The target is a GyrI-like domain-containing protein from Cohnella zeiphila: MKLVGIRIRCSGEEYVRRIPEAFATLKSRLHEIGEPVEPSRQIGAYVAGDYSDEEDGYWACVEVNAVGKVPEGMVALTVPAQKYAAVPHRGSAEEVGNTYENLHGWIEKQGLVRNPRAWHLEISNWGGADLELFDTLEEKTF

The starting design is a 77-residue minibinder: RRRRRRITREEALEQISEGTSLDPVEVVVEEVIDSPGFSPEEKAELVVEVFEAAGIEAEAGYDDNDTIMYVIDEEEN

The predicted pose of the binder on its target:
């Protein structure tokens, strides 16, 4: 998955405000992105734990068919093919934590193991509607 | 604001072919999950069929609140 968008780094409590602002800015600048996948959607990417400075933050992106020239103030990110457990979120943005807790419990019941070091995805329509949460799983253990 | 549309099994599968990428497949999956015409068991089964029609390995289930959850395993291209 090839992504182009806006990287945010801030204190943890500021992400609730900063993520919607970044997606609104991205939407207004979509015409600068050469080959977006259509229809375009909000694709958030983040590393949940044990991240380096280069992995710190939240990437507010759209998927592209090819990374061309990256617009000023934007970044490119490639997320490899991965194994995910996913759940739709139904409710307010403040309730997303509850949905993650339910997903984590279900993952454990399935005997699966989360990989917090990998890229995780949040996919929604513009304005944050129809949000789906993707927890990245370990493909195998040794 | 967003209208909840009933989707049929045939409509869901018609939109999907082998090699369809994840994001377009997720749009159809969301329509299935939000459809009022399916039980949780039927939703889980159809979600798997939709992913498998795209060539994506999948398993699906639901929790005690009938929330659909699924596992997908993307292949390297």
């Amino acid at each position: 998955m090839k992504l182009v968008g806006i990287r945010i780094r801030c204190s943890g409590e500021e992400y609730v405000r900063r993520i919607p602002e970044a997606f609104a800015t991205l939407k207004s600048r979509l015409h600068e992105i050469g080959e977006p996948v259509e229809p375009s959607r909000q694709i958030g990417a983040y590393v949940a734990g044990d991240y380096s400075d280069e992995e710190d933050g939240y990437w507010a992106c759209v998927e592209v068919n090819a990374v061309g020239k990256v617009p000023e103030g934007m970044v490119a990110l490639t997320v490899p093919a991965q194994k995910y457990a996913a759940v739709p979120h139904r409710g307010s943005a403040e309730e997303v934590g509850n949905t993650y807790e339910n997903l984590h419990g279900w993952i454990e019941k399935q005997g699966l193991v989360r990989n917090p070091r990998a890229w995780h995805l949040e996919i929604s329509n513009w304005g944050g509607a129809d949000l789906e949460l993707f927890d990245t799983l370990e493909e195998k253990t040794f | 604001r967003r209208r909840r549309r009933r989707i049929t099994r045939e409509e869901a599968l018609e939109q999907i072919s082998e090699g369809t990428s994840l994001d377009p497949v997720e749009v159809v999956v969301e329509e299935v999950i939000d459809s009022p015409g399916f039980s949780p068991e039927e939703k889980a089964e159809l979600v798997v069929e939709v992913f498998e029609a795209a060539g994506i390995e999948a398993e699906a289930g639901y929790d005690d609140n009938d929330t659909i959850m699924y596992v997908i395993d993307e292949e390297e291209n």

At the site, binder residues 70 to 74 pair backbone to backbone with the target stretch from Q82 to A86. The binder's second helix lies alongside, facing a target surface that mixes charged residues (R41, E63, R90, D130, E132) with nonpolar ones (P88, I123, F134). All structures and outcomes here are computed, and none is confirmed by experiment. Each mutant is made from, and compared with, the parent sequence, meaning the best design so far.

Claim: the E75→R mutant is a better predicted binder than the parent sequence. Agree or disagree?

Prediction: Disagree; it is about equal. In the binder's terminal loop, E75 only grazes target A81. Arginine lies against target A81, Q82 and E139 and forms a salt bridge with E139. An ion pair on a loop may gain little over contact with water, and the substitution is not kept.

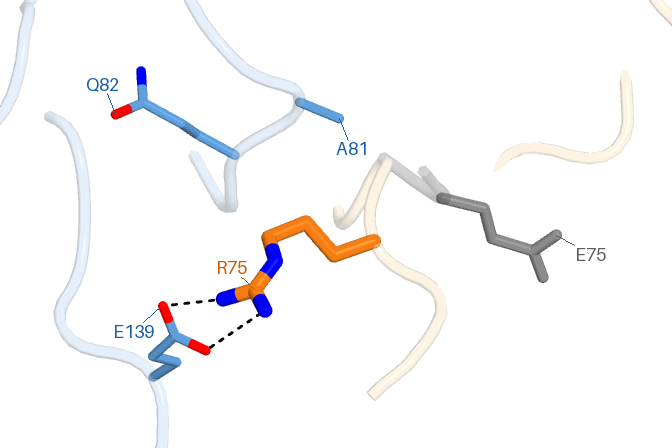
E75→R is shown with the old side chain gray, the new one orange, and target A81, Q82 and E139 blue. Dashes in these pictures mark polar contacts in a single prediction; some don't hold up in repeat predictions, and the text doesn't count them.

Is I68→V likely to make the binder stickier toward the target?

Prediction: No, likely unchanged. I68, in the binder's second strand, brushes target A86, V87 and P88. Valine still brushes V87 and P88 and keeps the branched shape that suits a strand, so the missing carbon probably contributes little. The parent sequence stays.

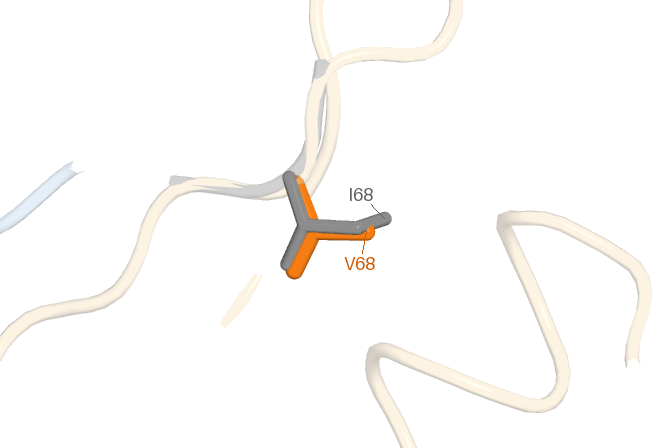
I68→V is shown with no target residue near enough to draw.

Following R2→Y, how does the mutant compare with the parent sequence in modelled binding?

Prediction: It binds comparably. R2, in the binder's opening loop, forms a salt bridge with target D130, whereas tyrosine finds no lasting partner. That bridge appears dispensable, but with nothing gained, R2 remains.

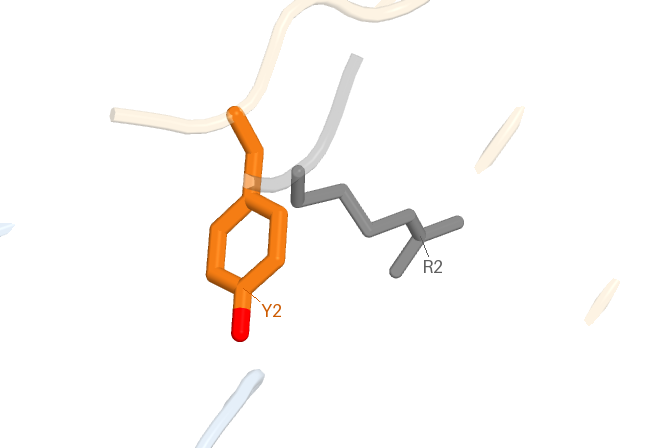
R2→Y is shown with the old binder laid onto the new pose and no target residue close enough to draw.

After I33→L, is the binder expected to hold the target more or less avidly?

Prediction: Apparently neither; binding looks unchanged. Both side chains rest against target P88 from the binder's second helix, suggesting that either nonpolar shape serves. Nearby, binder E30 switches its salt bridge from target R41 to R90, and binder T67 meets target P88. The mutant is set aside.

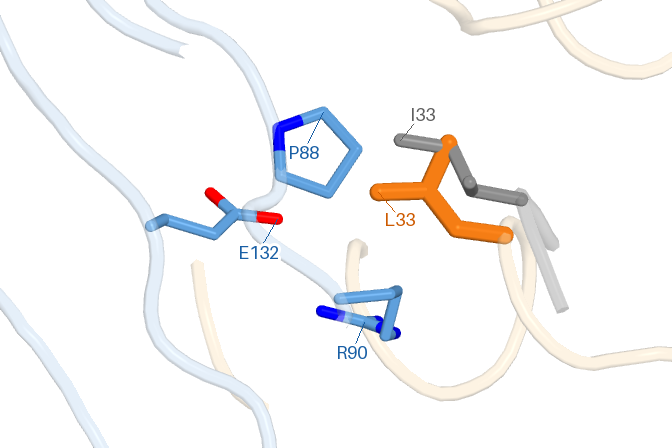
I33→L appears beside target P88, R90 and E132.

Would the E74→L mutant bind the target less well than the parent sequence?

Prediction: No, about as well. This binder loop position keeps its contact with target A81 and its backbone hydrogen bond to target Q82, which needs no particular side chain. Leucine also reaches the ring of target Y84, without evident benefit, so E74 stays.

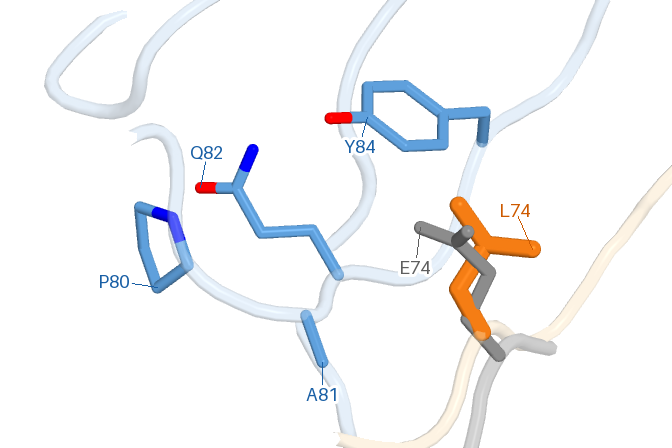
E74→L is drawn with target P80, A81, Q82 and Y84.

Claim: the mutant with D73→Q and E74→Q is a better predicted binder than the parent sequence. Agree or disagree?

Prediction: Disagree; the two are about equal. On the binder strand, Q73 still leans on target K83 and removes a negative charge near target E139. Binder Q74 keeps the old contacts and adds target Y84, while binder E76 gains a hydrogen bond to the backbone of target A81. These favorable-looking contacts do not explain the flat result, and the pair is not adopted.

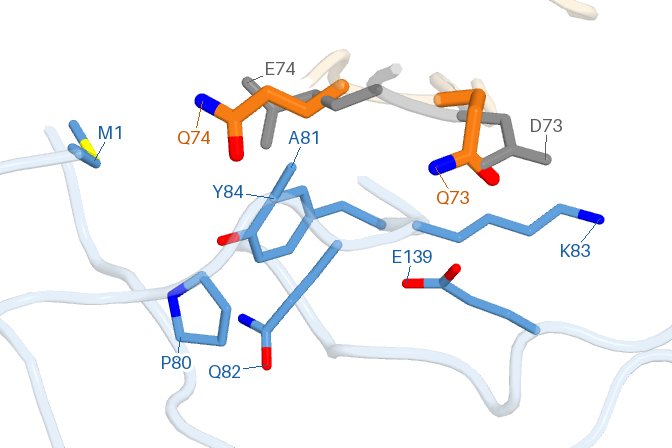
D73→Q and E74→Q appear among target residues including A81, Q82, K83, Y84 and E139.

Is D34→W likely to make the binder stickier?

Prediction: No, likely unchanged. D34, on the binder's second helix, forms a salt bridge with target R90 but sits near the like charge of target D130. Tryptophan trades both for contact with target P88 and R90, and binder T67 also meets P88. Gains and losses may cancel, and D34 is retained.

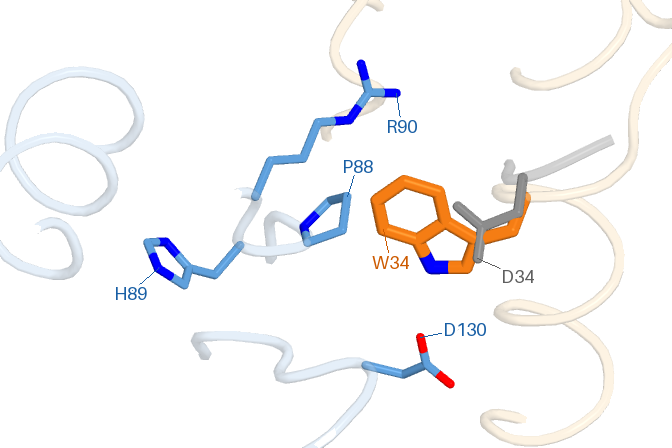
D34→W is shown near target P88, H89, R90 and D130.

Following L22→T and I72→L, how does modelled binding compare with that of the parent sequence?

Prediction: It is comparable. In the binder helix, threonine loses leucine's faint touch on target M1. In the strand, L72 keeps the backbone hydrogen bond to target Y84 but no longer nestles against it. Elsewhere, binder D23 loses its salt bridge to target R41, binder E26 parts from target E132 and F134, and binder E30 gains a bridge to target R90. The reshuffling seems tolerated, but neither substitution is kept.

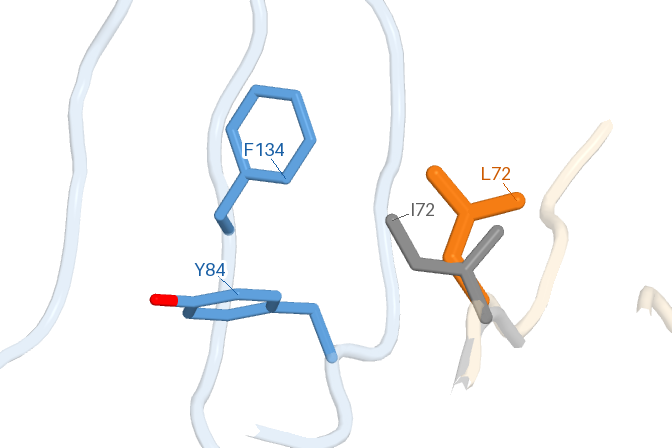
I72→L is drawn with target Y84 and F134.

After R2→A and D34→G, does the modelled binder bind more or less avidly?

Prediction: Apparently neither. Binder loop position 2 loses its salt bridge to target D130, helix position 34 loses its bridge to target R90, and binder E30 lets go of target R41. Glycine also removes a negative charge near D130, which may compensate, or these ion pairs may simply be worth little. The parent sequence stands.

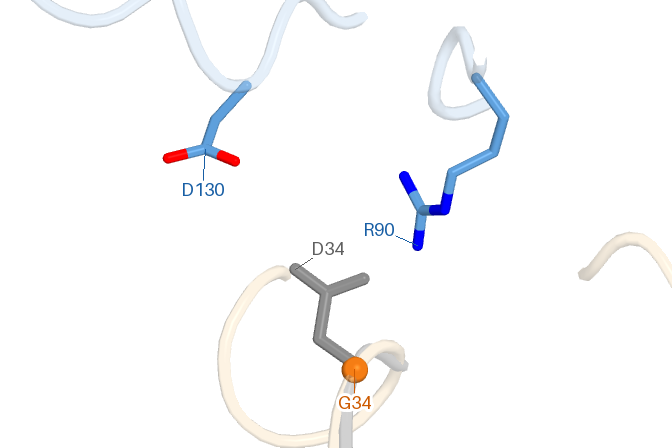
D34→G appears beside target R90 and D130.

Would the E30→Y mutant bind less well than the parent sequence?

Prediction: No, about as well. E30, in the binder helix, pairs with target R41 but lies close to the acidic target residues D130 and E132. Tyrosine instead lies against target P88, R90 and D130, hydrogen-bonding to R90 and D130. It gives up an attraction along with the repulsion, perhaps an even exchange, and is not carried forward.

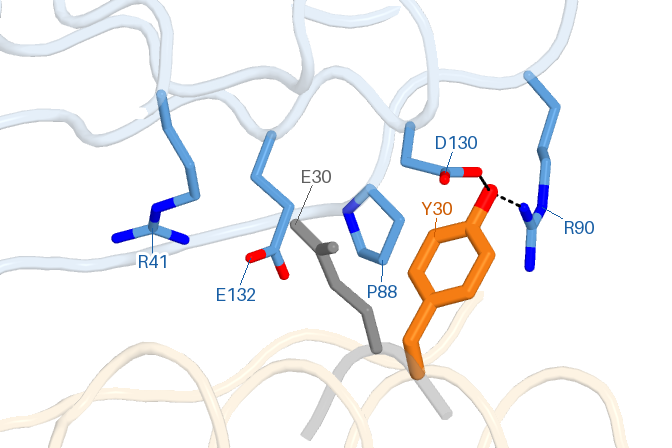
E30→Y is shown among target R41, P88, R90, D130 and E132.

Claim: the mutant with R4→I and M69→Q is a better predicted binder than the parent sequence. Agree or disagree?

Prediction: Disagree; it binds worse. Binder loop position 4 has no lasting target contact with either residue. M69, on the binder strand, fits against target V87, N102, L103 and W106. Glutamine stays by V87 and W106 and hydrogen-bonds to W106, but loses N102 and L103, while binder T67 picks up target P88. A polar amide in this largely nonpolar pocket is the likelier cause, although no mutant separates the substitutions. Both are dropped.

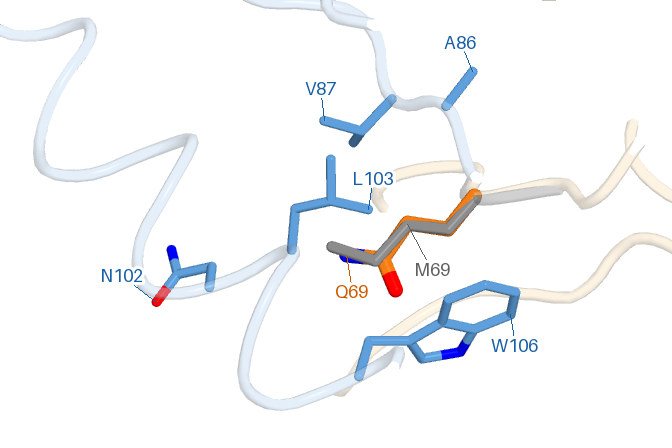
M69→Q is drawn with target A86, V87, N102, L103 and W106.

Is L22→W likely to make the binder stickier toward the target?

Prediction: No, likely unchanged. Leucine in the binder helix only skims target M1, while tryptophan spreads over target M1, L121, I123 and F134. A large ring would seem to suit that greasy patch, so the contacts leave the outcome unexplained. L22 stays.

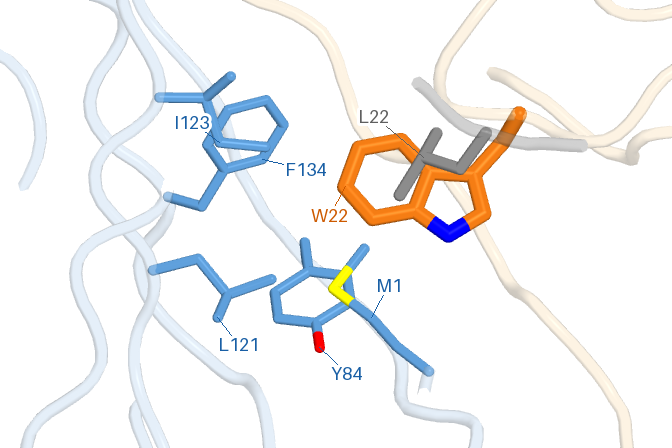
L22→W appears with target M1, Y84, L121, I123 and F134.

Following R2→Y and E74→Q, how does the mutant compare with the parent sequence?

Prediction: It binds comparably. Binder Y2 again gives up the salt bridge to target D130. At the binder's other end, Q74 preserves the contact with target A81 and the backbone bond to target Q82. As earlier mutants suggest, neither loop charge seems essential, and the parent sequence is unchanged.

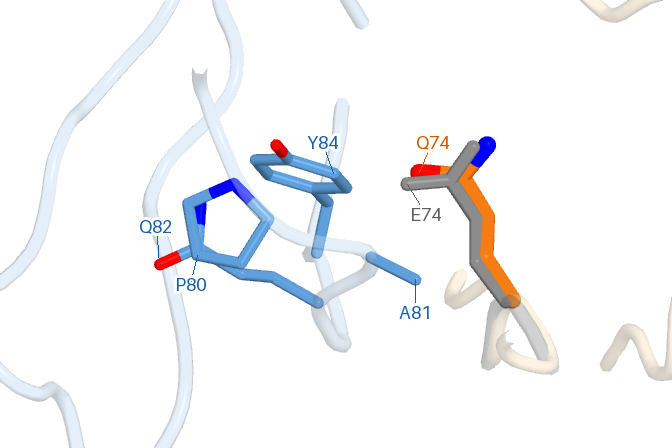
E74→Q is shown beside target P80, A81, Q82 and Y84.

After D23→S, is the binder expected to hold the target more or less avidly?

Prediction: More avidly, it seems. D23, near the start of the binder's second helix, forms a salt bridge with target R41 but brings its negative charge close to target E63. Serine gives up the bridge and hydrogen-bonds to E63, probably turning a repulsion into an attraction. Binder T67 also meets target P88, though that happens in unimproved mutants too. D23→S joins the parent sequence.

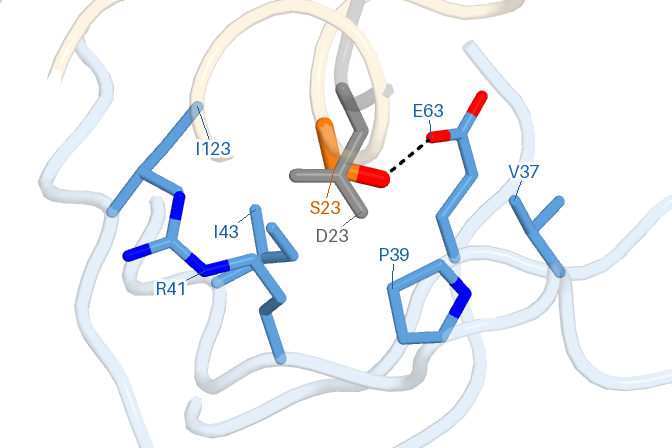
D23→S is drawn among target residues including V37, R41, I43 and E63.

Would the mutant with E26→M and D73→Q bind less well than the parent sequence?

Prediction: No, it would bind better. E26, in the binder helix, touches target F134 while holding a like charge near target E132. Methionine is uncharged and settles against target I123, E132 and F134, and binder S23 gains a backbone hydrogen bond to target E63. Binder strand position 73 leans on target K83 before and after. Replacing repulsion with nonpolar contact is a plausible reason, but neither substitution is tested alone, so the gain belongs to the pair. Both are carried forward.

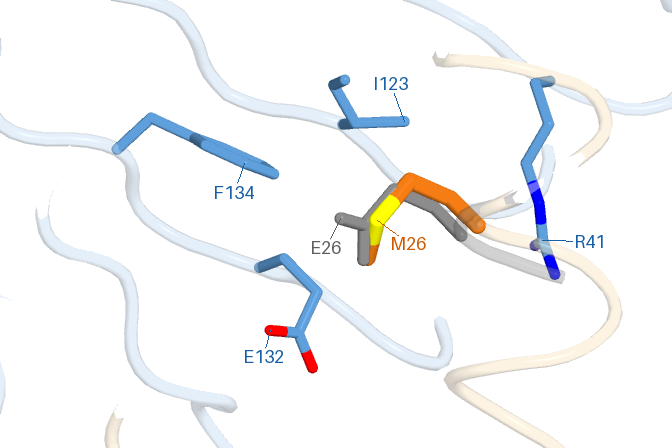
E26→M appears with target R41, I123, E132 and F134.

Claim: the M69→F mutant is a better predicted binder than the parent sequence. Agree or disagree?

Prediction: Disagree; it is about equal. From the binder strand, phenylalanine keeps contact with target V87, L103 and W106 but not N102. Binder S21 trades its hydrogen bond to target E63 for contact with target V37, binder Y70 reaches target F134, and binder E76 bonds to the backbone of target A81. The pocket seems to accept either hydrophobic side chain, and M69 remains.

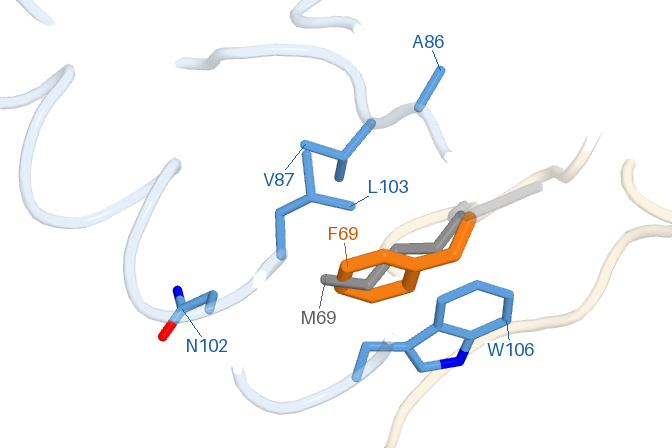
M69→F is shown with target A86, V87, N102, L103 and W106.

Are P24→Q and M69→F together likely to make the binder stickier?

Prediction: No, likely unchanged. P24, early in the binder helix, rests on target V37 and E38; glutamine stays against V37 and hydrogen-bonds to the backbone of E38. Binder F69 here keeps all of methionine's partners, while binder S23 loses its backbone bond to target E63. The polar changes may offset each other, and neither substitution is kept.

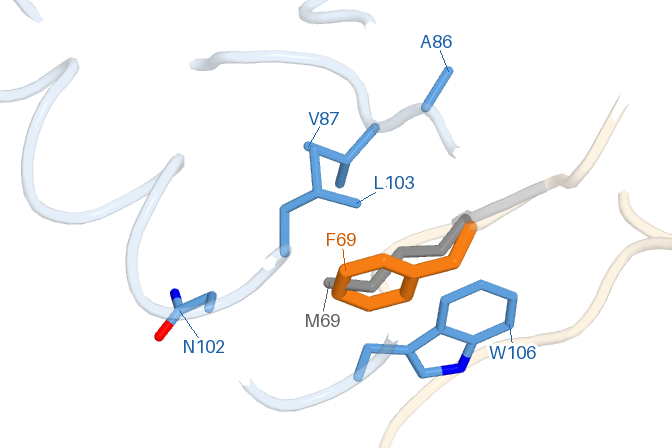
M69→F in this double mutant is drawn beside target A86, V87, N102, L103 and W106.

The best design overall carries D23→S, E26→M and D73→Q, and it is predicted to bind far better than the starting design, with a confidently modelled interface.

Its sequence is: RRRRRRITREEALEQISEGTSLSPVMVVVEEVIDSPGFSPEEKAELVVEVFEAAGIEAEAGYDDNDTIMYVIQEEEN

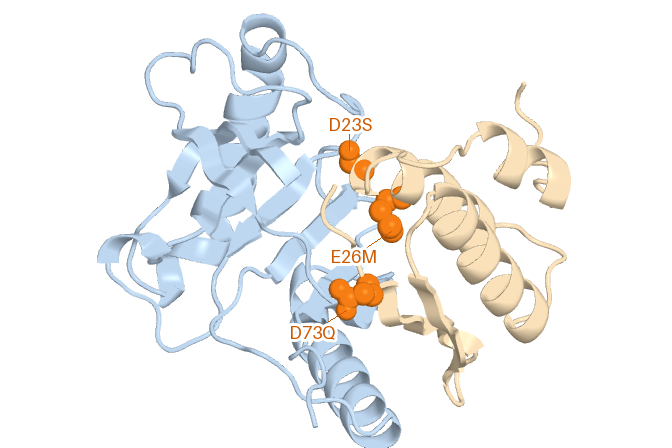
The whole final complex is shown with the target pale blue, the binder pale orange, and the side chains that differ from the start as orange spheres.

What does this target want from a binder?

The predictions favor a binder strand whose backbone, at Y70, I72 and the adjoining E74, pairs with target A86, Y84 and Q82. Binder V71 rests against target K83, A85 and W106, and binder Y70 hydrogen-bonds to target E132, though neither is varied. Binder position 69 appears to need a sizeable hydrophobic side chain, methionine or phenylalanine, against target V87, L103 and W106.

Along the binder helix, the predictions favor a small, neutral hydrogen-bond donor at position 23, facing target E63. They also favor methionine at position 26, against target I123 and F134, in combination with glutamine at binder position 73.

They argue against acidic side chains at binder position 23 and probably 26, and, less directly, against a polar one at 69. Adding bulk at binder positions 22, 30 or 34, or making or breaking salt bridges from the terminal loops, leaves predicted binding about the same, so more contact alone is no guide to a better design.